An antibody Fv against a NIL domain-containing protein

Our target was a NIL domain-containing protein, and the binder was an antibody Fv, a pair of heavy and light variable domains.

The target sequence, possibly one domain of the protein, was: MTKKRVHLTFTGKLTEEPILWQLSQTFDLVFNIRQADFTEGIGWIMAELEGEPQSLENGIEWLEARGVHVAPIEQDIVS

The starting design was: VH: EVQLVESGGGLVQPGGSLRLSCAASGFSFSSNRMNWVRQAPGKGLEWVGQIFLKVTDYTTHYAESVKGRFTISRDDSKNSLYLQMNSLKTEDTAVYYCARSSGTFRSDLYWGQGTTVTVSS VL: DIVMTQTPLSLSVTPGQPASISCKSSQSLQVGPDLIYLNWVLQKPGQSPQRLIYEGSKRASGVPDRFSGSGSGTDFTLKISRVEAEDVGVYYCMQSLILYTFGQGTKLEIK

In silico complex, binder last:
């Protein structure tokens, strides 16, 4: 189990979709929201994602493919 | 060393089709998102589209100017990226670059050397 | 669509002198506390493009510290403190917030 703190950026219609719920249904990941701000047409979330390293990588790739930008905030021991 | 080598460019008439290839080496191709970017003669750079990894079922995105006409695909077993161009227009004339994208900000692009496509009567 | 506008489109600089290039976006590229989706790319003569600056101000690996980026929101600047002969080429700003869009380019020449 590894934790990563990430900044998620949502644009356009993505701000209205249940992306985090879909992520949790598709991958074995737990998330904990630390901060969020959503306005018309743009939103961001600062969250911690926790899971096996491969699940984290796959989840991040899935988010990016959907158009959600994922930026790391803090390094874990491995990174 | 990382290498991206584009091929398949040439002269084609409007309405025609052409398939570009990009051979990758020196990195884990299957672990990297790939892009096509073009540059018309005497003009600036224009992003064409991208393809993601197998875990996303190879999700693709396209610029509006090419959507419906161009298709990006990849073969991870051959370390190869492809661009199928259909219904070509004279405004598609350009040098086409393949580019690896990595990093957390979509901004870490590593570019190939380009292949030239000319669409004219 | 995010439109990227560069000025000037052409720049002639005496070696050793500073240079400055402006880039404006049609909408904010700053999201959240400190994330800026503005990048600078250089295409040297006869070469493929290469990344210079990301996140508005961070230098890519191997980029000399005479290159600096600044700005926020919709207004961004690339500065070269002392232009060298190897710096000739076309400089592009690029947004990466909604897909990718490039500015028109600024051609830098030595006079």
């Amino acid at each position: 189990m590894t934790k990563k703190r990430v900044h998620l950026t949502f644009t356009g219609k993505l701000t209205e979709e249940p992306i985090l719920w879909q992520l949790s249904q598709t991958f074995d990941l737990v998330f904990n929201i630390r901060q969020a701000d959503f306005t018309e047409g743009i939103g961001w979330i600062m969250a911690e994602l926790e899971g096996e390293p491969q699940s984290l990588e796959n989840g991040i790739e899935w988010l990016e493919a959907r158009g959600v930008h994922v930026a790391p905030i803090e390094q874990d021991i491995v990174s | 060393e990382v290498q991206l080598v584009e091929s398949g460019g040439g002269l084609v008439q409007p309405g025609g089709s052409l398939r570009l290839s990009c051979a990758a080496s020196g990195f884990s191709f299957s672990s990297n998102r790939m892009n096509w970017v073009r540059q018309a003669p005497g003009k600036g750079l224009e992003w064409v589209g991208q393809i993601f990894l197998k875990v996303t079922d190879y999700t693709t995105h396209y610029a509006e100017s090419v959507k419906g006409r161009f298709t990006i695909s990849r073969d991870d077993s051959k370390n190869s990226l492809y661009l199928q161009m259909n219904s070509l227009k004279t405004e598609d004339t350009a040098v086409y670059y393949c580019a690896r994208s990595s990093g957390t900000f979509r901004s870490d692009l590593y570019w190939g050397q380009g292949t030239t496509v000319t669409v004219s009567s | 669509d995010i439109v990227m506008t560069q000025t000037p489109l052409s720049l002639s600089v005496t070696p050793g002198q500073p240079a400055s290039i402006s880039c404006k976006s049609s909408q904010s590229l700053q999201v959240g506390p400190d994330l800026i989706y503005l990048n600078w790319v250089l295409q040297k003569p006869g070469q493929s493009p290469q990344r210079l600056i990301y996140e508005g101000s961070k230098r890519a690996s191997g980029v000399p510290d005479r290159f600096s980026g600044s700005g926020s929101g919709t207004d961004f600047t690339l500065k070269i403190s002392r232009v060298e002969a190897e710096d000739v080429g076309v400089y592009y700003c690029m947004q990466s917030l909604i897909l990718y869009t490039f500015g028109q380019g600024t051609k830098l020449e030595i006079k």

I will mark binder residues H: for heavy and L: for light, numbered sequentially along each chain, and leave target residues unprefixed. The site spanned a helix bearing Glu61, Glu64 and Ala65 and neighbouring strands bearing His7, Thr9, Thr11, Ile42, Trp44, His69 and Ala71. Initially the heavy chain covered the helix and the strand after it, while the light chain lay across the strands. All structures and outcomes here were computed rather than measured.

Round one tried H:Arg33Leu/H:Phe105Trp/L:Leu97Tyr, which was far inferior to the start by the score. H:Arg33 had formed salt bridges with Glu61 and Glu64, which leucine cannot do, while H:Phe105 had rested on Ala71 and L:Leu97 on Thr11. The variant could not be placed reliably, so its contacts were unknown.

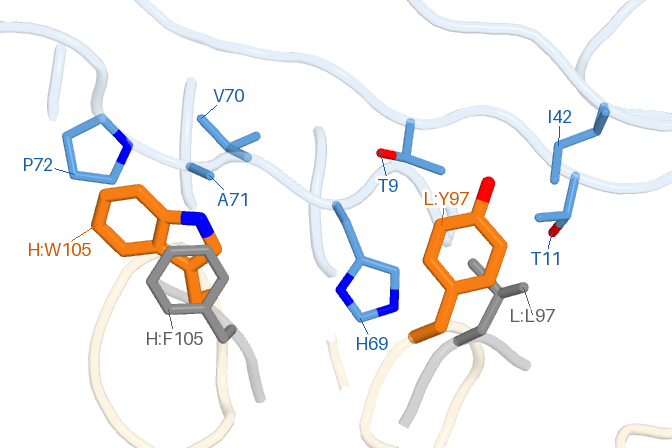
L:Leu97Tyr/H:Phe105Trp is overlaid on the earlier pose near Thr11, His69 and Ala71, with old side chains gray, new ones orange and target residues blue. Each close-up shows one of several predicted models, with close polar atoms joined by dashes; only those that persist from model to model count as bonds in the text.

In round two, H:Arg33Asn/L:Ser96Tyr/L:Leu97Ser weakened the modelled interaction. It removed the same positive charge, shortened the side chain against Thr11 and put a large ring where L:Ser96 had grazed His69. No dependable structure emerged to separate these effects.

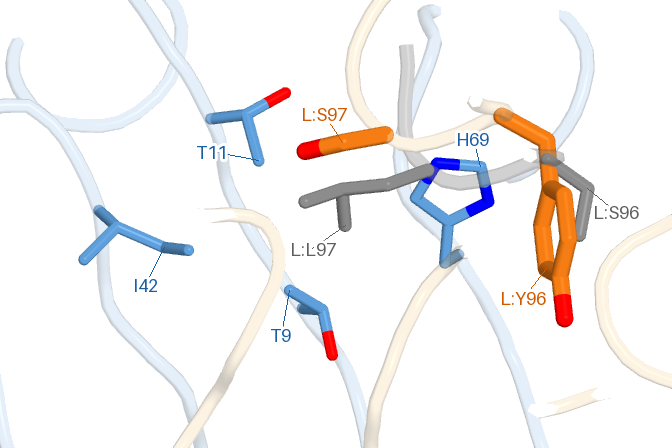
L:Ser96Tyr/L:Leu97Ser is shown with Thr9, Thr11, Ile42 and His69.

Round three, H:Val55Tyr/L:Leu97Met, was far less likely to bind, by the model. H:Val55 had sat against Asn58 and Glu61. Tyrosine may have crowded that spot, or flexible methionine may have suited Thr11 less well, but the binder's position was too uncertain to tell.

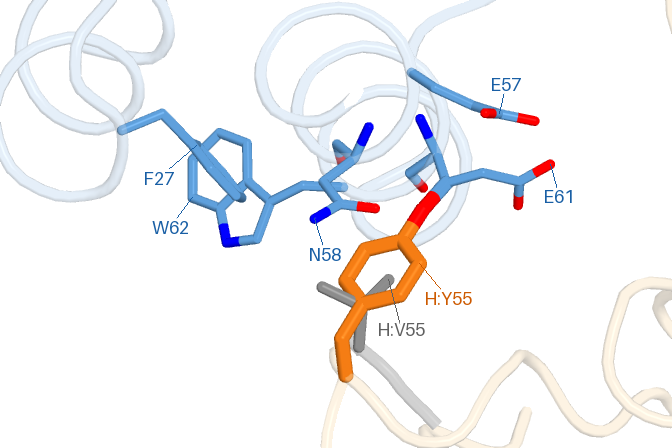
H:Val55Tyr is shown near Asn58, Glu61 and Trp62.

With H:Phe52Gly/L:Ser96Asn/L:Ile98Asp in round four, the modelled interaction became much weaker. The ring that had covered Glu64 and Ala65 was gone, and a charge replaced the hydrophobic side chain at Thr11. Again there was no trustworthy pose, and the start remained the running best.

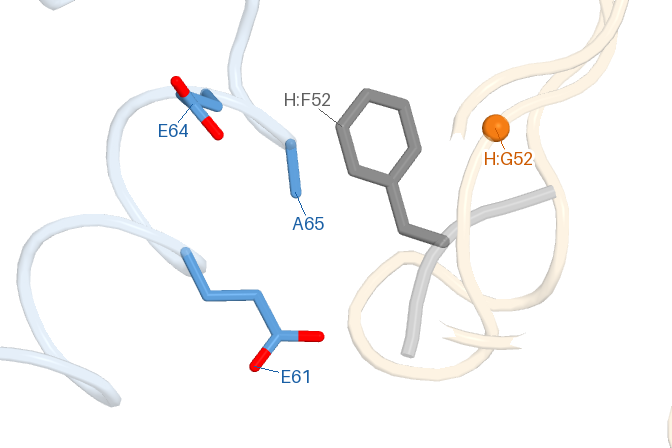
H:Phe52Gly appears beside Glu61, Glu64 and Ala65.

Round five, H:Arg33Phe/H:Phe105Tyr/L:Ile98Leu, was superior by the score and became the running best. H:Phe33 exchanged the arginine's salt bridges for packing against Ala65 and Gly67, small residues that plausibly let a flat ring lie close. H:Tyr105 and L:Leu98 kept the contacts with Ala71 and Thr11. Elsewhere, H:Phe52 left Glu64 and Ala65, H:Leu53 moved from Glu61 to Ala65, and the L:Val31 backbone gained a hydrogen bond to His7. The salt bridges were evidently dispensable in this combination.

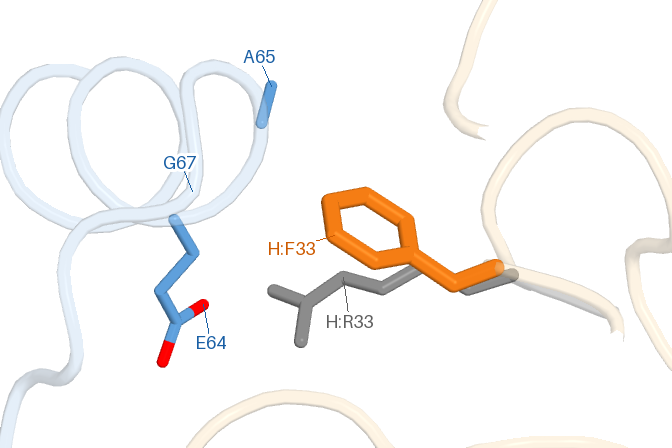
H:Arg33Phe is shown with Glu64, Ala65 and Gly67, the old binder overlaid on the new pose.

Round six brought H:Ser28Thr/H:Phe33Tyr, inferior to that new running best by the score. H:28 had no lasting target contact either way, which points toward H:33. There, tyrosine replaced the packing with hydrogen bonds to the backbone of Glu64, Ala65 and Gly67. Perhaps those bonds did not repay the cost of stripping water from the hydroxyl.

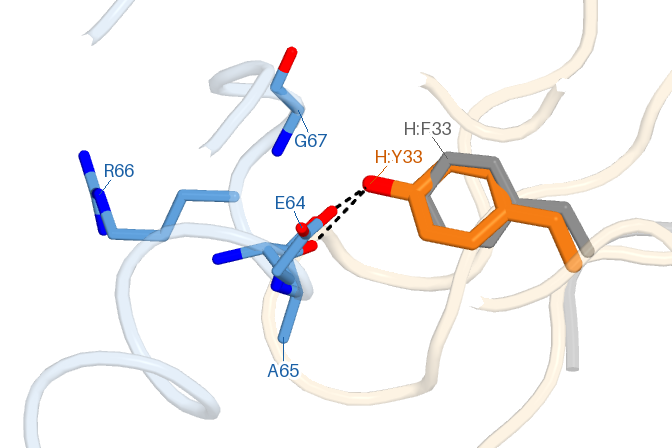
H:Phe33Tyr is drawn with Glu64, Ala65, Arg66 and Gly67.

In round seven, H:Thr104Gly/L:Asp34Ile strengthened the modelled interaction, and both substitutions were carried forward. H:Thr104 had leaned on Ala71, whereas glycine only brushed Glu64. L:Ile34 reached His7, where aspartate had made no steady contact. L:Tyr37 also gained a hydrogen bond to His69, while H:Arg106 let go of Gly67. Added nonpolar packing, a more pliable heavy-chain loop, or both could have helped.

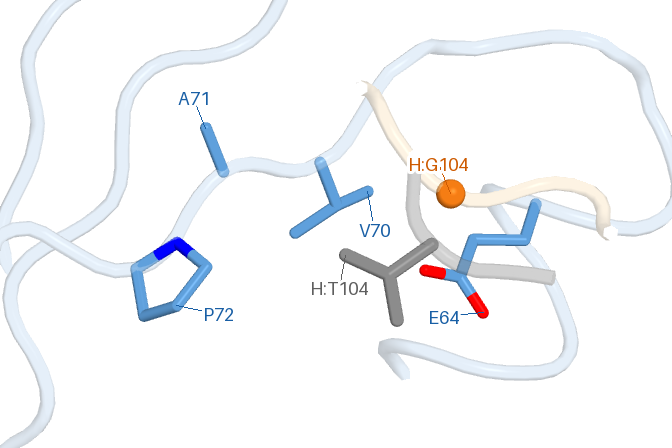
H:Thr104Gly appears with Glu64, Val70, Ala71 and Pro72.

Round eight tested H:Phe33Asn/L:Gly32Arg/L:Tyr37Leu, which the model made far less likely to bind. It removed the ring on Ala65 and Gly67 and the tyrosine hydrogen-bonded to Thr9 and His69, and it put a long charged side chain where glycine had skimmed His7 and Trp44. With no reliable pose, any of these might have been responsible.

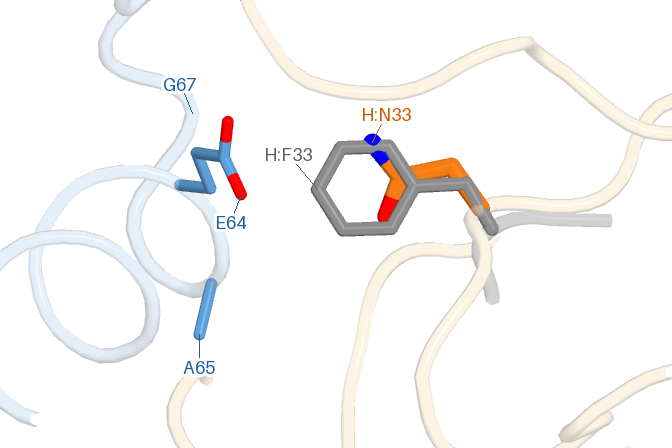
H:Phe33Asn is overlaid on the earlier pose beside Glu64, Ala65 and Gly67.

Round nine, H:Thr56Ser/L:Tyr37Trp/L:Ser96Phe, was far inferior by the score. H:56 and L:96 stayed at the fringe of the interface. L:Trp37 still lay against Thr9 and His69 but lost both hydrogen bonds, suggesting that this spot favored tyrosine's hydroxyl as well as its ring.

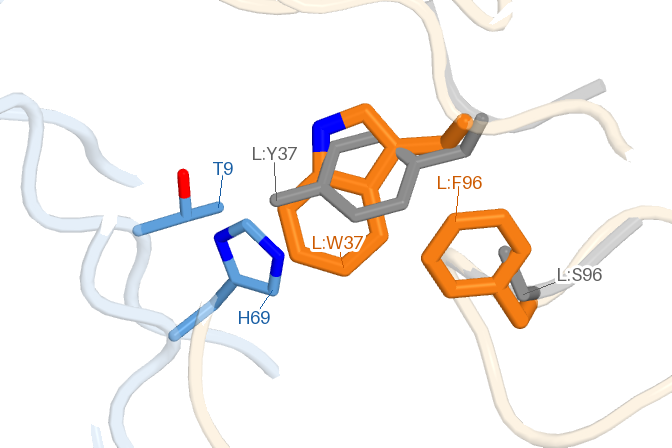
L:Tyr37Trp/L:Ser96Phe is shown with Thr9 and His69.

In round ten, H:Phe52Gln/H:Gly103Pro/L:Ser96Asn was more likely to bind, by the model, and became the running best. H:Pro103 settled against Glu64, which glycine had only grazed, and proline may also have steadied the loop. H:Gln52 gave up the phenylalanine's contact with Gly67, H:Phe33 lost Ala65, and L:Asn96 remained marginal at His69. Contacts alone did not clearly explain the gain.

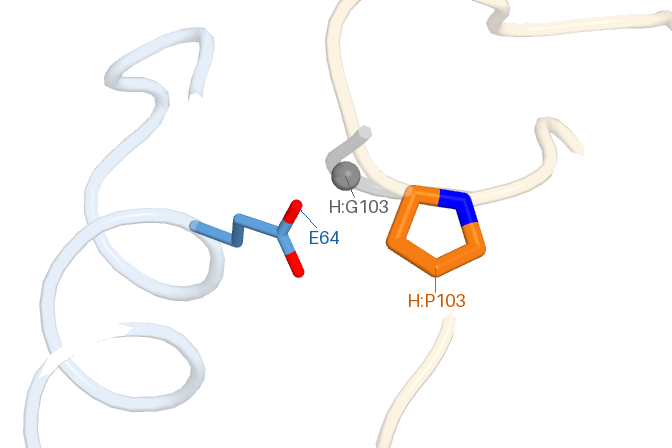
H:Gly103Pro is drawn beside Glu64.

The substitutions of round eleven, H:Leu53Asp/L:Pro33Leu/L:Leu97Ile, left the modelled interaction much weaker. Aspartate scarcely reached Ala65, and L:Leu33 abandoned the proline's seat on Trp44 and Met46. L:Ile97 kept Ile42 and added Thr11, and H:Val55 picked up Arg66, but these gains apparently could not offset the lost hydrophobic packing.

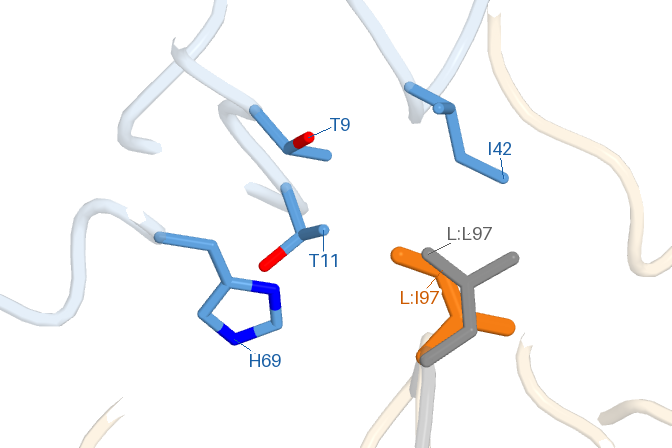
L:Leu97Ile appears with Thr9, Thr11, Ile42 and His69.

Round twelve, H:Leu53Trp/L:Gly32Val, proved far inferior by the score. Both substitutions added bulk, one at Ala65 and the other near His7 and Trp44. Crowding or backbone strain was plausible, though no credible pose was available to check.

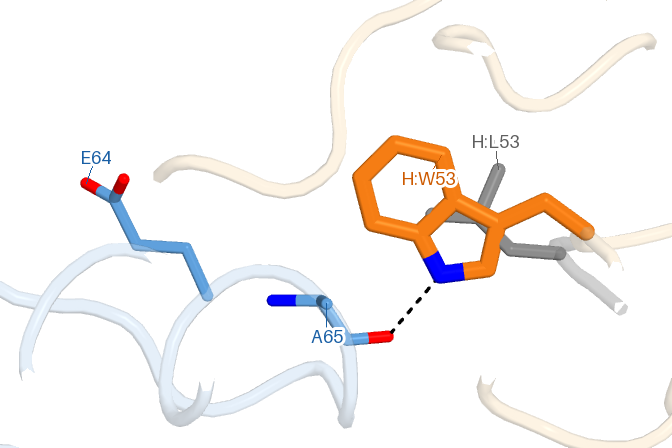
H:Leu53Trp is shown near Glu64 and Ala65.

For round thirteen, L:Val31Phe/L:Pro33Ile/L:Leu97Asn made binding far less likely, by the model. The old residues had together covered the hydrophobic patch of Ile42, Trp44 and Met46. Now the binder sat differently, with L:Phe31 on Gln25 and Thr26, L:Ile33 out of steady contact, and L:Asn97 hydrogen-bonded to Trp62 and Arg66. I would infer that the patch had helped to orient the antibody.

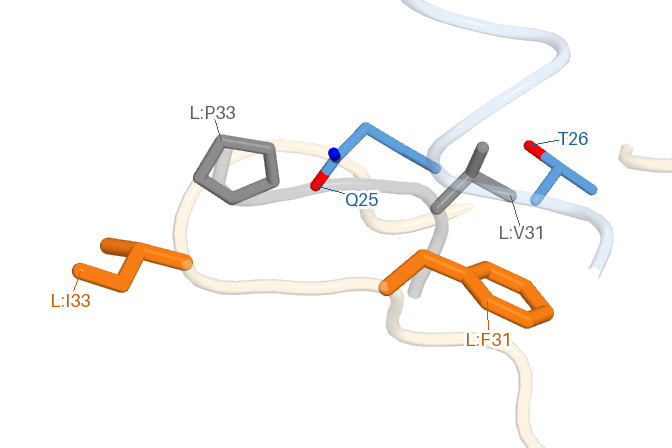
L:Val31Phe/L:Pro33Ile is shown with Gln25 and Thr26, the old binder overlaid on the new pose.

Round fourteen, H:Pro103Arg/L:Leu35Pro/L:Leu98Phe, was about level by the score and was not kept. H:Arg103 turned packing on Glu64 into a salt bridge, and L:Phe98 reached Ile42 as well as Thr11. However, L:Pro35 lost Ala71, and L:Tyr37 lost its hydrogen bond to His69. Gains and losses may have cancelled.

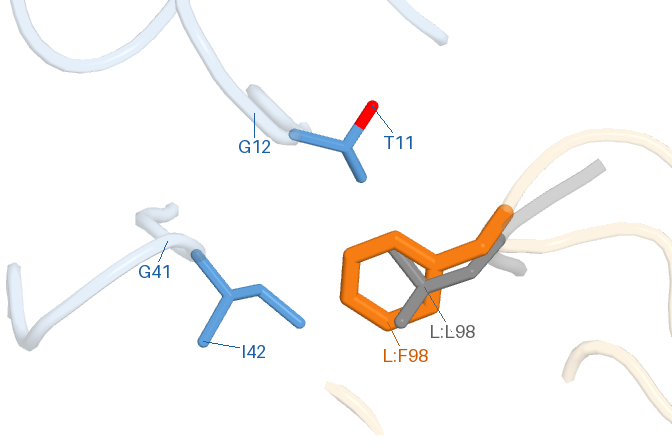
L:Leu98Phe appears with Thr11, Gly12, Gly41 and Ile42.

With L:Val31Ile/L:Ile34Tyr/L:Tyr37Gln in round fifteen, the modelled interaction weakened sharply. L:Gln37 merely brushed His69, without the tyrosine's packing or hydrogen bonds, which echoed round nine. But L:Ile31 also lost Ile42, and L:Tyr34 shifted from His7 to Met46 and Ile73 as L:Pro33 lost Met46, so the blame could have been shared.

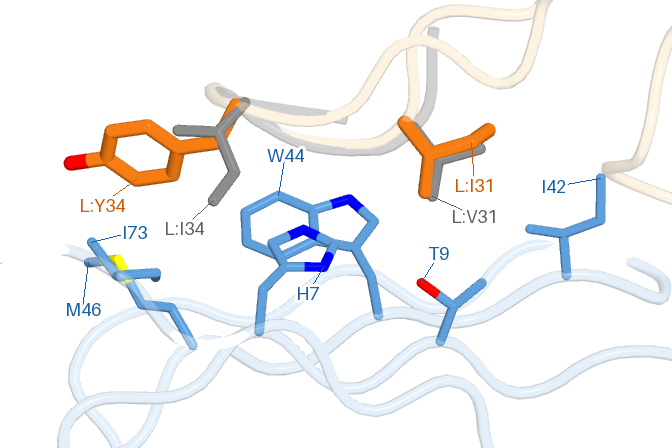
L:Val31Ile/L:Ile34Tyr is drawn with His7, Ile42, Trp44, Met46 and Ile73.

Round sixteen paired H:Tyr105Trp/L:Val31Asn and was inferior by the score. Tryptophan kept Val70, Ala71 and Pro72 but lost the tyrosine's contact with His69. L:Asn31 gained a hydrogen bond to Thr9 while leaving Ile42. As in round six, a new polar bond seemed a poor trade for nonpolar packing.

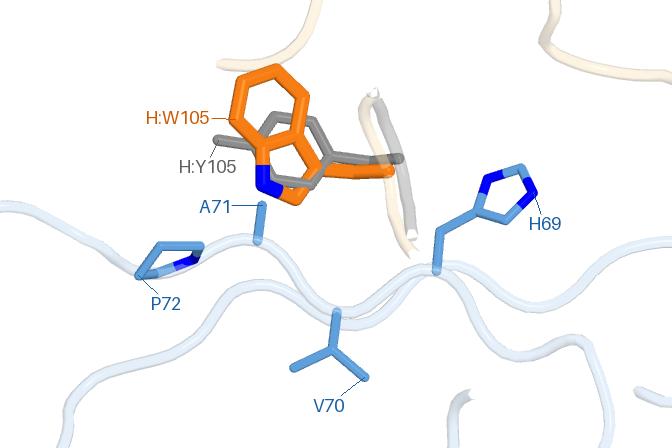
H:Tyr105Trp is shown along His69, Val70, Ala71 and Pro72.

In round seventeen, H:Pro103Ile/L:Leu35Ala/L:Leu98Asp left the modelled interaction essentially unchanged, and the running best stood. Isoleucine still met Glu64, alanine gave up close packing on His7 and Ala71, and aspartate hardly reached Thr11. H:Tyr105 also lost His69 and Val70. Neighbours may have compensated, since L:Val31 gained Thr9, L:Pro33 gained His7 and L:Leu97 gained Thr11.

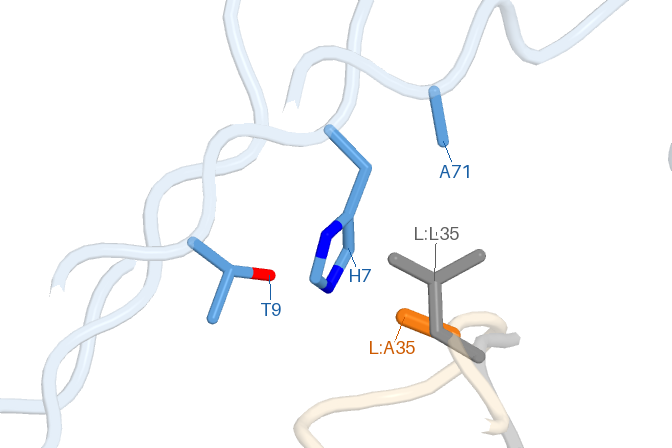
L:Leu35Ala appears beside His7, Thr9 and Ala71.

Round eighteen, H:Phe33Tyr/L:Asn96Tyr/L:Leu98Ile, was less likely to bind, by the model. Where phenylalanine had rested on Gly67, H:Tyr33 only skimmed the end of the helix. L:Tyr96 made no lasting contact, and L:Ile98 traded Thr11 for a faint touch on Ile42. Looser packing was the likely cause.

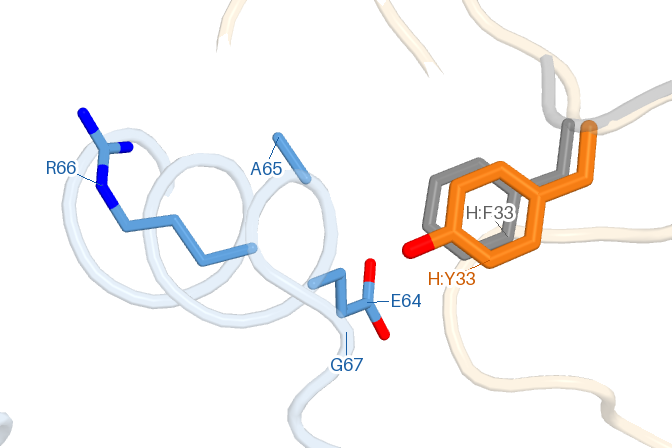
H:Phe33Tyr is shown alongside Glu64, Ala65, Arg66 and Gly67.

The overall best was therefore the design from round ten, far superior to the start by the score and with a confidently predicted interface. It carried H:Arg33Phe/H:Phe52Gln/H:Gly103Pro/H:Thr104Gly/H:Phe105Tyr and L:Asp34Ile/L:Ser96Asn/L:Ile98Leu.

Its sequence was: VH: EVQLVESGGGLVQPGGSLRLSCAASGFSFSSNFMNWVRQAPGKGLEWVGQIQLKVTDYTTHYAESVKGRFTISRDDSKNSLYLQMNSLKTEDTAVYYCARSSPGYRSDLYWGQGTTVTVSS VL: DIVMTQTPLSLSVTPGQPASISCKSSQSLQVGPILIYLNWVLQKPGQSPQRLIYEGSKRASGVPDRFSGSGSGTDFTLKISRVEAEDVGVYYCMQNLLLYTFGQGTKLEIK

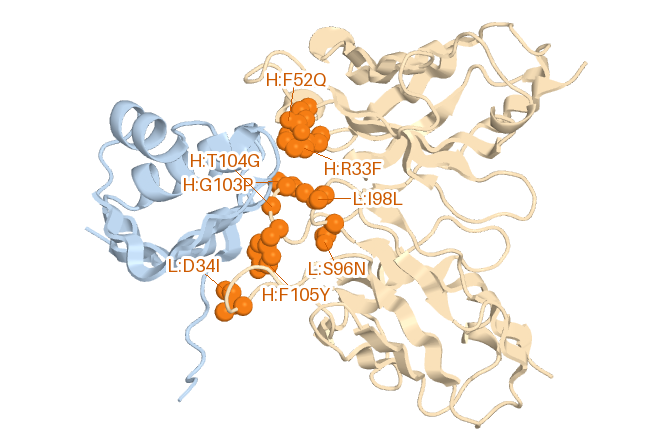
The whole final complex is shown with the target pale blue, the binder pale orange and side chains that differ from the start as orange spheres.

So what did this target want? Substitutions always came in groups, so the answer at any one position is an inference. On the strands, the predictions favored compact nonpolar side chains: L:Val31, L:Pro33 and L:Leu97 over the patch of Ile42, Trp44 and Met46, and L:Ile34 on His7. They also favored two tyrosines, L:Tyr37 hydrogen-bonded to Thr9 and His69, and H:Tyr105 lying along His69 to Pro72. Around the end of the helix they favored nonpolar packing, with H:Phe33 on Gly67 and H:Leu53 on Ala65. H:103, L:35 and L:98 were more forgiving.

The predictions argued against designs that put a polar group at H:33, enlarged L:Gly32, or replaced L:Tyr37, L:Leu97 or H:Leu53. More broadly, they favored keeping the light chain seated on the hydrophobic patch over giving up that fit for a new hydrogen bond.